Q: What chemical problem does this site pose for a binder?

A: The target, a TetR family transcriptional regulator from Burkholderiales, offers a mostly helical surface where small and nonpolar residues lie among charges of both signs. A binder has to cover the greasy parts while giving the polar groups suitable partners. Every structure and outcome here is computed, and nothing has been measured.

Q: The target sequence is: MRKSRQEAAETRQRIVESASVRFRENGIDATALADLMAQAGLSHGGFYKHFASKEQVVLESLELASNALRDGMSTALEGKGGINAAVAAYLSAEHRDNPGGGCPFVALSGELARGSEEVRHAATEGIERLIAMFASEIDAPPAAAKKRALLMVSTMIGALSLARMVDDATLSDTILREARKALAQ

The starting design, a 66-residue minibinder, is: MTKEERRKARRKERVERAEAYLQRLRESYRREHGDGGDDDEEVQEYLRQASFMAYLAVKVNKEDQA

Modelled complex:
């Protein structure tokens, strides 16, 4: 009985992890529940054994992606090169070209903005955490540090979004480079 | 415990989480695409694309310890 519950919990977690990647790659609406289950090697009917709704998967997938963002950015901020290295990692070609493993706030911005109160609350908590994290690394009084972090995070998200959106590779690279320069400490 | 010791402990925990997540993604990739993939390069490419943030945490930690 306990092994069976543990196996079910592990299966459930793998579905969330796969969904988190797929939502960021393709969008939430474009990702059918049947496809998520098939990618996990399960029948469509098994979905409701694990989840009450698609929104539950969305919320858990968003939390997973937001936590990975926090962990990646915190580690980069605390590493050699500090805040400049963290900004460079965020505004990199590698991040731009891999939406499924990156920031959910860029990859899902439109769908999150139109989401339920619960989805928007989860996004708010993740965004506030990101802002606070960057603010803690800015050498300024708390209010000024927060204002700068707000601008930094807004610029990082906006620049990455534009760099993914444009079809001109040179313009895309330039957007990333100019944003990195503008945010350099 | 000093401030520096707390940072090291939290960083170790974050890196361990990232490594565990990458391992679960590796297993998920092989389950989805079958066990025919003996190509470590293909799996590594998938991990880089599917988990940029976790890969970043592990990479930065290695560079700091080098």
């Amino acid at each position: 009985m306990r092994k069976s519950r543990q196996e079910a919990a592990e299966t459930r977690q793998r579905i969330v992890e796969s969904a988190s990647v797929r939502f960021r790659e393709n969008g939430i609406d474009a990702t059918a529940l049947a496809d998520l289950m098939a990618q996990a090697g399960l029948s469509h009917g098994g979905f409701y054994k694990h989840f009450a709704s698609k929104e539950q998967v969305v919320l858990e997938s968003l939390e997973l992606a937001s936590n990975a963002l926090r962990d990646g950015m915190s580690t980069a901020l605390e590493g050699k090169g500090g805040i400049n290295a963290a900004v460079a990692a965020y505004l990199s070609a590698e991040h731009r070209d891999n939406p499924g493993g990156g920031c959910p706030f860029v990859a899902l911005s439109g769908e999150l903005a139109r989401g339920s109160e619960e989805v928007r609350h989860a996004a708010t908590e993740g965004i506030e955490r990101l802002i606070a994290m960057f603010a803690s690394e800015i050498d300024a009084p708390p209010a000024a540090a927060k204002k700068r972090a707000l601008l930094m995070v807004s610029t990082m998200i906006g620049a990455l979004s534009l760099a993914r959106m444009v079809d001109d590779a040179t313009l895309s690279d330039t957007i990333l480079r100019e944003a990195r320069k503008a945010l350099a400490q | 415990m000093t401030k520096e010791e707390r940072r090291k402990a939290r960083r170790k925990e974050r890196v361990e989480r990232a490594e565990a997540y990458l391992q679960r993604l590796r297993e998920s990739y092989r389950r989805e695409h079958g066990d025919g993939g003996d190509d470590d390069e293909e799996v590594q490419e998938y991990l880089r694309q599917a988990s940029f943030m976790a890969y970043l945490a592990v990479k930065v930690n290695k560079e700091d310890q080098a």

Can you tell me whether S28N/Q49R improves or worsens binding?

A: It is predicted to improve it, so this becomes the current lead. In the binder's first helix, S28 has no lasting contact, whereas N28 lies against target R14 and hydrogen bonds to target E17. In the second helix, R49 gives up glutamine's contact with target N98 for a salt bridge to target E25, keeping the backbone hydrogen bond to target G101. Both edits find acidic partners, and either could explain the gain.

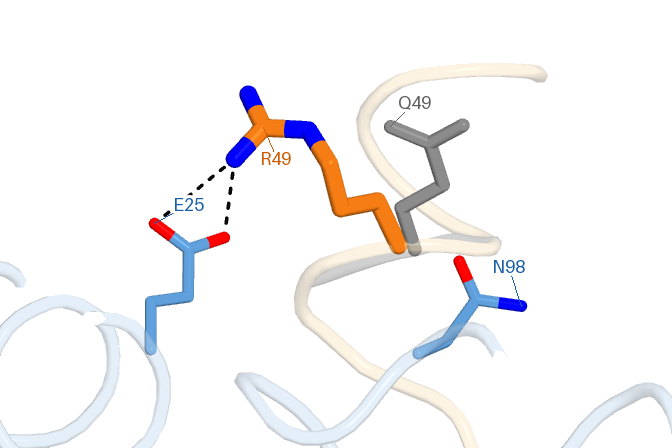
Q49R beside target E25 and N98, with the old side chain gray, the new one orange and target residues blue. The close-ups each come from a single predicted structure, whose polar contacts are dashed; only those that persist from model to model count as bonds in the text.

Q: How would R7Q/R14W/Y21F change the interaction?

A: It would weaken it, the prediction says, so the current lead stays. These first-helix edits remove both arginines' salt bridges to target E78. W14 still covers target D71 and S74 but loses the hydrogen bond to T75, and F21 loses touch with target L64. Lost polar pairing and added bulk are both plausible causes.

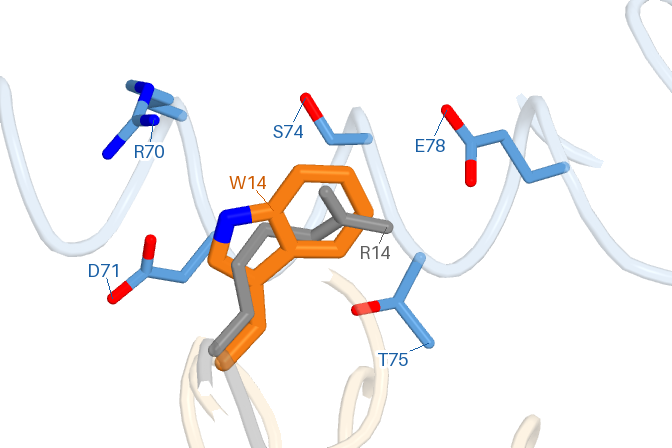
R14W with target R70, D71, S74, T75 and E78.

Q: Were the binder to carry A57F/N61G/E63L, how would it fare against the current lead?

A: Likely far worse, with no reliable complex predicted. All three original residues, in the third helix, only graze the target: A57 near D71, G72 and T75, N61 near T75, and E63 near K80. Phenylalanine may not fit where alanine sits, though glycine could also destabilize the helix.

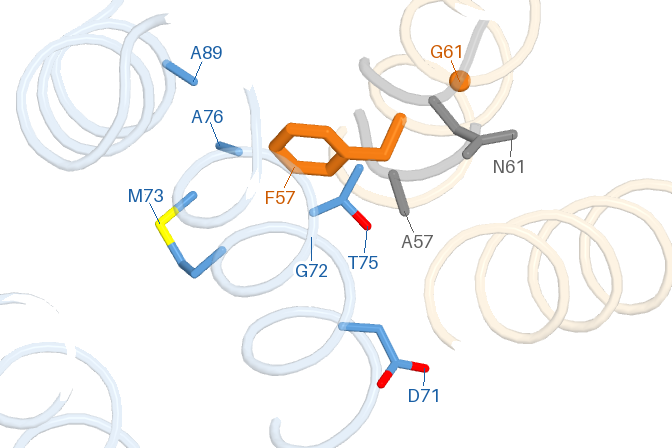
A57F and N61G with target D71, G72, M73, T75, A76 and A89.

Q: With S51P/A66S, is binding tightened or loosened?

A: Greatly loosened, by the look of the prediction. Position 51, in the loop before the third helix, brushes target G101 either way, and the binder's last residue loses a faint contact with target K80. Nearby, binder R49 loses its backbone hydrogen bond to target G101, and binder M53 parts from target Y90. Proline's rigid backbone may distort this turn, although it is not tested alone.

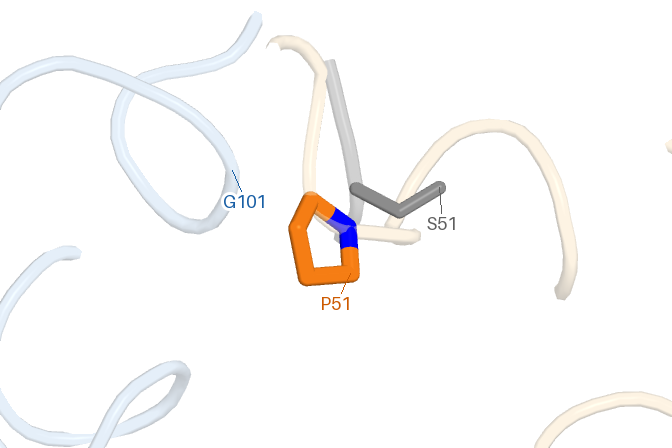
S51P beside target G101.

Q: Does R14A impair binding?

A: No, it improves predicted binding and joins the current lead. Binder R14 touches target D71 and S74, hydrogen bonds to T75 and pairs with E78, while alanine keeps only the D71 contact. Its neighbors step in, however: binder R10 pairs with target E78, R7 pairs with target E137, and R11 meets target T75. Removing a long side chain may let the first helix settle more favorably.

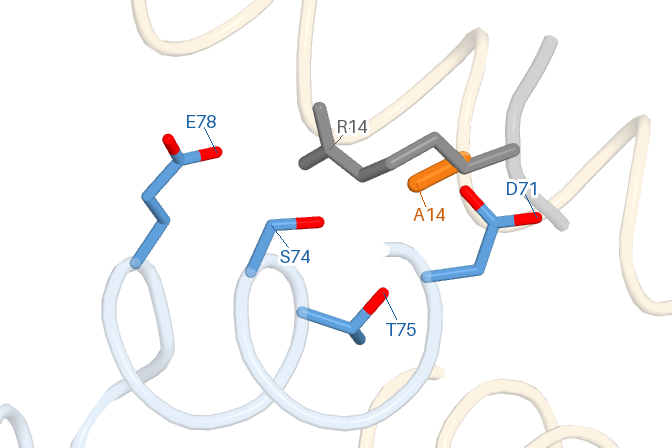
R14A with target D71, S74, T75 and E78.

Q: Can you tell me whether F52H/A57Y improves or worsens binding?

A: It worsens predicted binding sharply, leaving no trustworthy complex. Binder F52, in the third helix, rests against target E94, H95 and G101, and A57 against target T75. Histidine makes the first position more polar, while tyrosine again puts a large ring at the second. Either could be responsible.

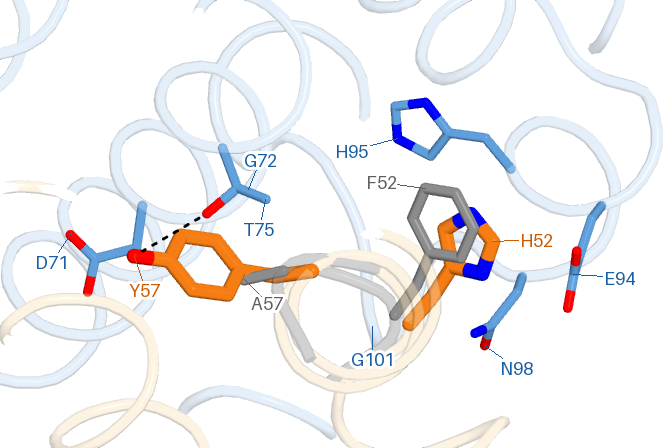
F52H and A57Y with target D71, G72, T75, E94, H95, N98 and G101.

Q: How would R48N change the interaction?

A: It is expected to strengthen it, and N48 is carried forward. This second-helix position hydrogen bonds to target N98 through its backbone both before and after, so that bond does not need arginine. Binder R17 also gains contact with target R70, but the contacts do not clearly explain the improvement.

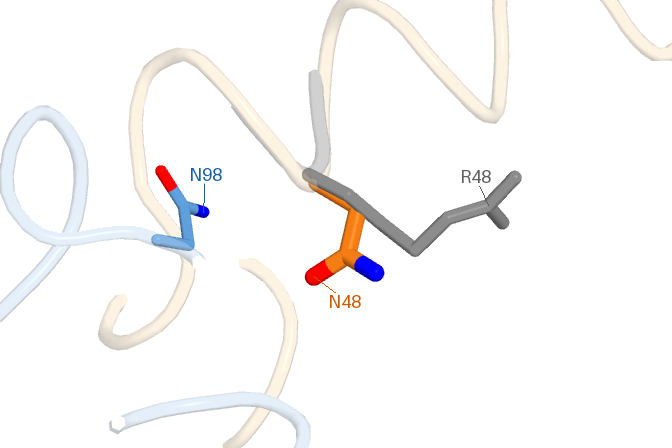
R48N beside target N98.

Q: Were the binder to carry F52W, how would it compare with the current lead?

A: Likely worse. Tryptophan keeps phenylalanine's contacts with target E94, H95 and G101, including the backbone hydrogen bond, and also reaches target A89. Meanwhile binder R24 loses target Q13. The larger ring may nudge the binder out of position, so extra contact need not mean a better fit.

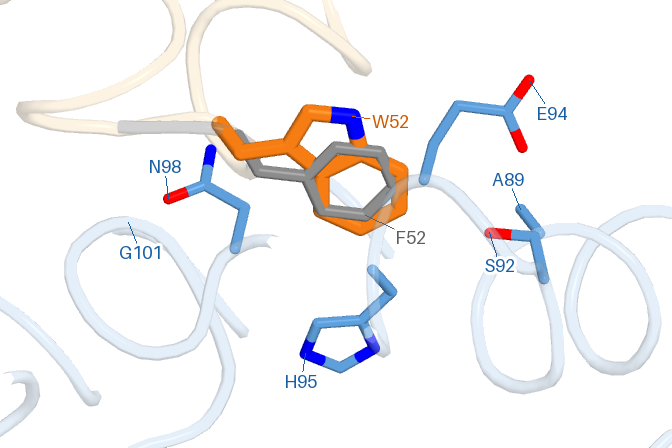
F52W with target A89, S92, E94, H95, N98 and G101.

Q: With A14M, is binding tightened or loosened?

A: Much loosened, according to the model. Alanine touches only target D71, while methionine reaches R70 and S74 too. But binder R11 loses its packing and backbone hydrogen bond with target E78, and binder R17 no longer lies against target R70. Taken with arginine and tryptophan here, this suggests that long side chains crowd the first helix against a polar patch.

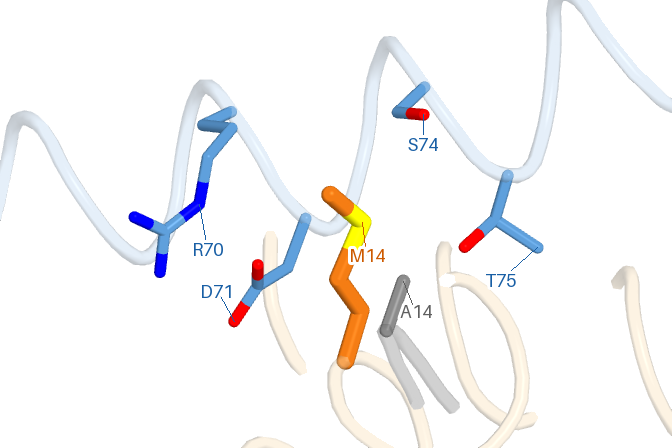
A14M with target R70, D71, S74 and T75.

Q: Does R17Y/E32Y/A57F impair binding?

A: Yes, predicted binding is severely impaired, and no dependable complex emerges. In the first helix, R17Y removes the charge that pairs with target D71, while E32 only skims target Q39. A57F again places a ring where alanine meets target T75. That recurring change is suspect, but the lost salt bridge could matter too.

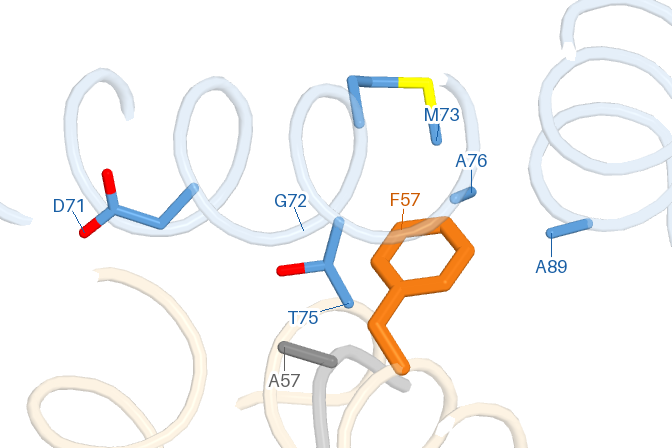
A57F with target D71, G72, M73, T75, A76 and A89.

Q: Can you tell me whether R17F/F52I/M53R improves or worsens binding?

A: The prediction is far worse, with no credible placement of the binder. In the current lead, third-helix M53 nestles among target A68, L69, M73, Y90, H95 and G102, a largely nonpolar pocket where burying arginine should be costly. The other edits remove the salt bridge to target D71 and the ring against target H95, so the blame cannot be assigned.

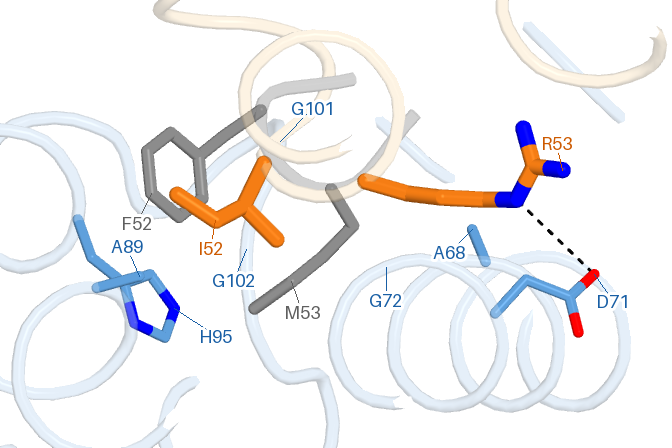
M53R and F52I with target A68, D71, G72, A89, H95, G101 and G102.

Q: How would N28M/R31Q/A57P change the interaction?

A: It would weaken it in the model. M28 touches target R14, E17 and S18 but loses asparagine's hydrogen bond to E17. Q31, also in the first helix, removes a like charge near target R14, along with most of that contact. P57 adds target D71 and G72 to alanine's T75 contact, yet proline may strain the helix. Binder R11 also loses target E78.

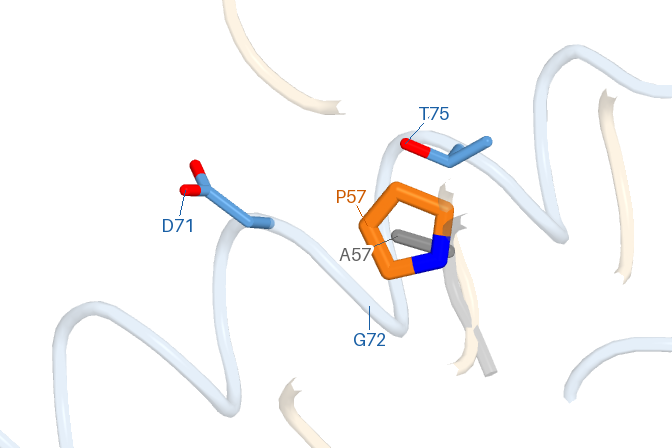
A57P with target D71, G72 and T75.

Q: Were the binder to carry R11Q/A50Q/N61Y, how would it fare against the current lead?

A: Likely better, and all three edits are kept. In the first helix, Q11 still lies against target T75 and E78, but trades a backbone hydrogen bond with E78 for a hydrogen bond to the backbone of T75. Binder R7 gains a bond to target E78's backbone, and binder V15 meets target T75. Positions 50 and 61 remain marginal, near target V21 and T75 respectively. A better-seated first helix is plausible, though no edit is isolated.

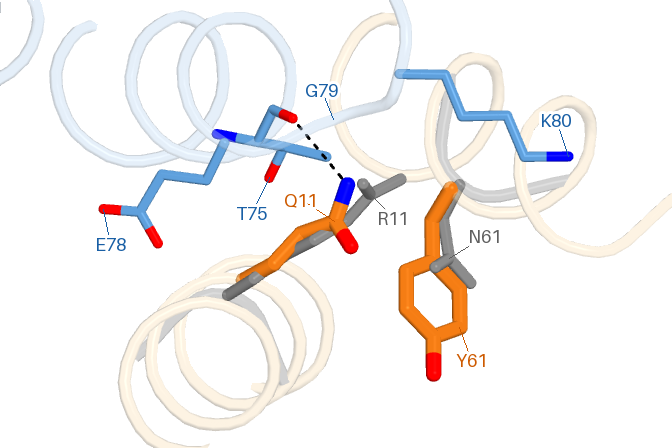
R11Q and N61Y with target T75, E78, G79 and K80.

Q: With R31K/L56M, is binding tightened or loosened?

A: Seemingly neither: the prediction is about level, and the current lead stays. K31 keeps a positive charge against target R14, and third-helix M56 covers target G72 and A89 as leucine does. Binder V15 slips off target T75, but both edits conserve their chemistry, which probably explains the tie.

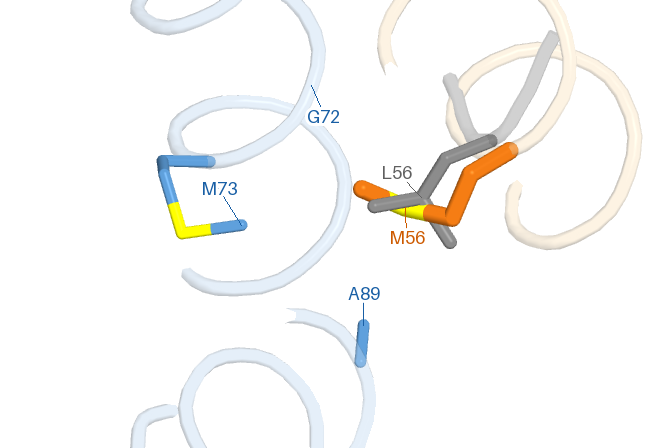
L56M with target G72, M73 and A89.

Q: Does S51R/M53I impair binding?

A: Yes, heavily in the prediction, which finds no convincing complex. Binder S51 lies lightly beside target A68 and G101, where arginine may lack room. Isoleucine keeps position 53 nonpolar, but it branches near the backbone and may not follow methionine into the pocket by target L69 and Y90. Either could spoil the fit.

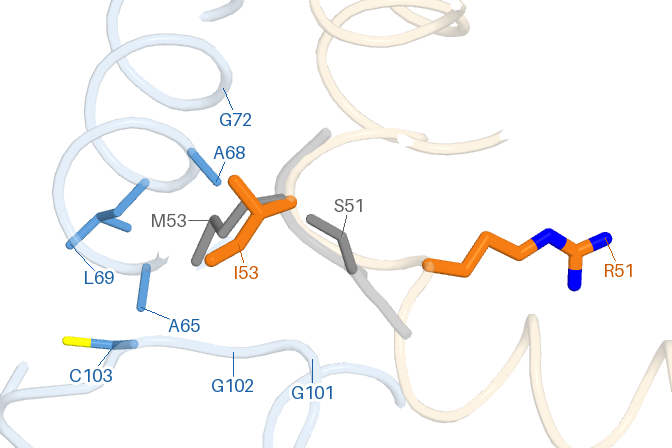
M53I and S51R with target A65, A68, L69, G72, G101, G102 and C103.

Q: Can you tell me whether N28V/F52L improves or worsens binding?

A: It is computed to worsen it. V28 stays against target R14 but cannot hydrogen bond to target E17. L52 retains the contacts with target E94, H95 and G101, though without a flat ring, and binder M53 loses target Y90. Both edits may contribute.

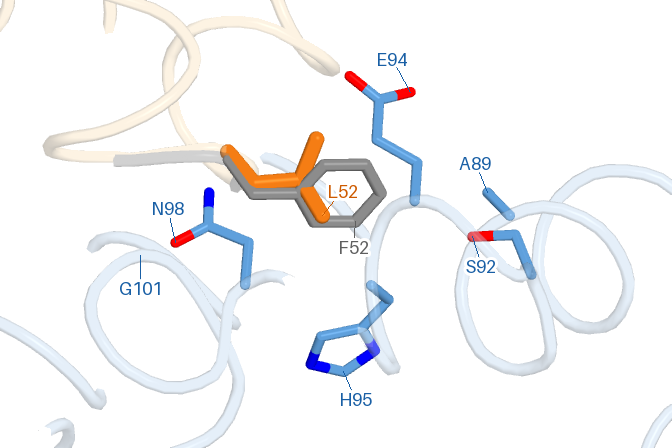
F52L with target A89, S92, E94, H95, N98 and G101.

Q: Which design comes out best overall?

A: The one carrying R11Q/R14A/S28N/R48N/Q49R/A50Q/N61Y. It is predicted to bind far better than the start, with a confidently modelled interface. Its sequence is: MTKEERRKARQKEAVERAEAYLQRLRENYRREHGDGGDDDEEVQEYLNRQSFMAYLAVKVYKEDQA

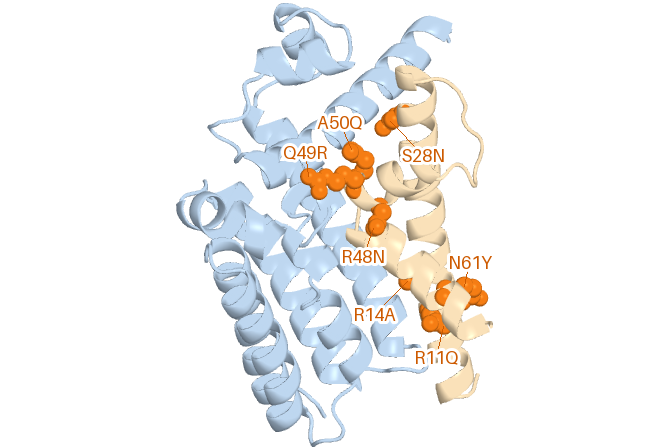
The final complex, with the target pale blue, the binder pale orange and side chains that differ from the start as orange spheres.

Q: What does this target want from a binder?

A: The predictions favor a nonpolar core on the binder's third helix. M53 fills the pocket by target L69 and Y90, F52 lies against target H95, and both make backbone hydrogen bonds to target G101. Leucine or methionine suits position 56, while A57 and V60 meet target T75. Just before this helix, N48 and R49 hydrogen bond to the target around D97 and N98.

On the first helix, they favor alanine at 14 among polar partners: R7 for target E137, R10 for target E78, Q11 for target T75, R17 for target D71, and R24 and N28 for target E17.

The clearest things to avoid are a long side chain at 14 and tryptophan at 52. Rings or proline at 57, proline or arginine at 51, replacements for M53 and nonpolar residues at 17 or 28 also look unfavorable, though these are only tested alongside other edits.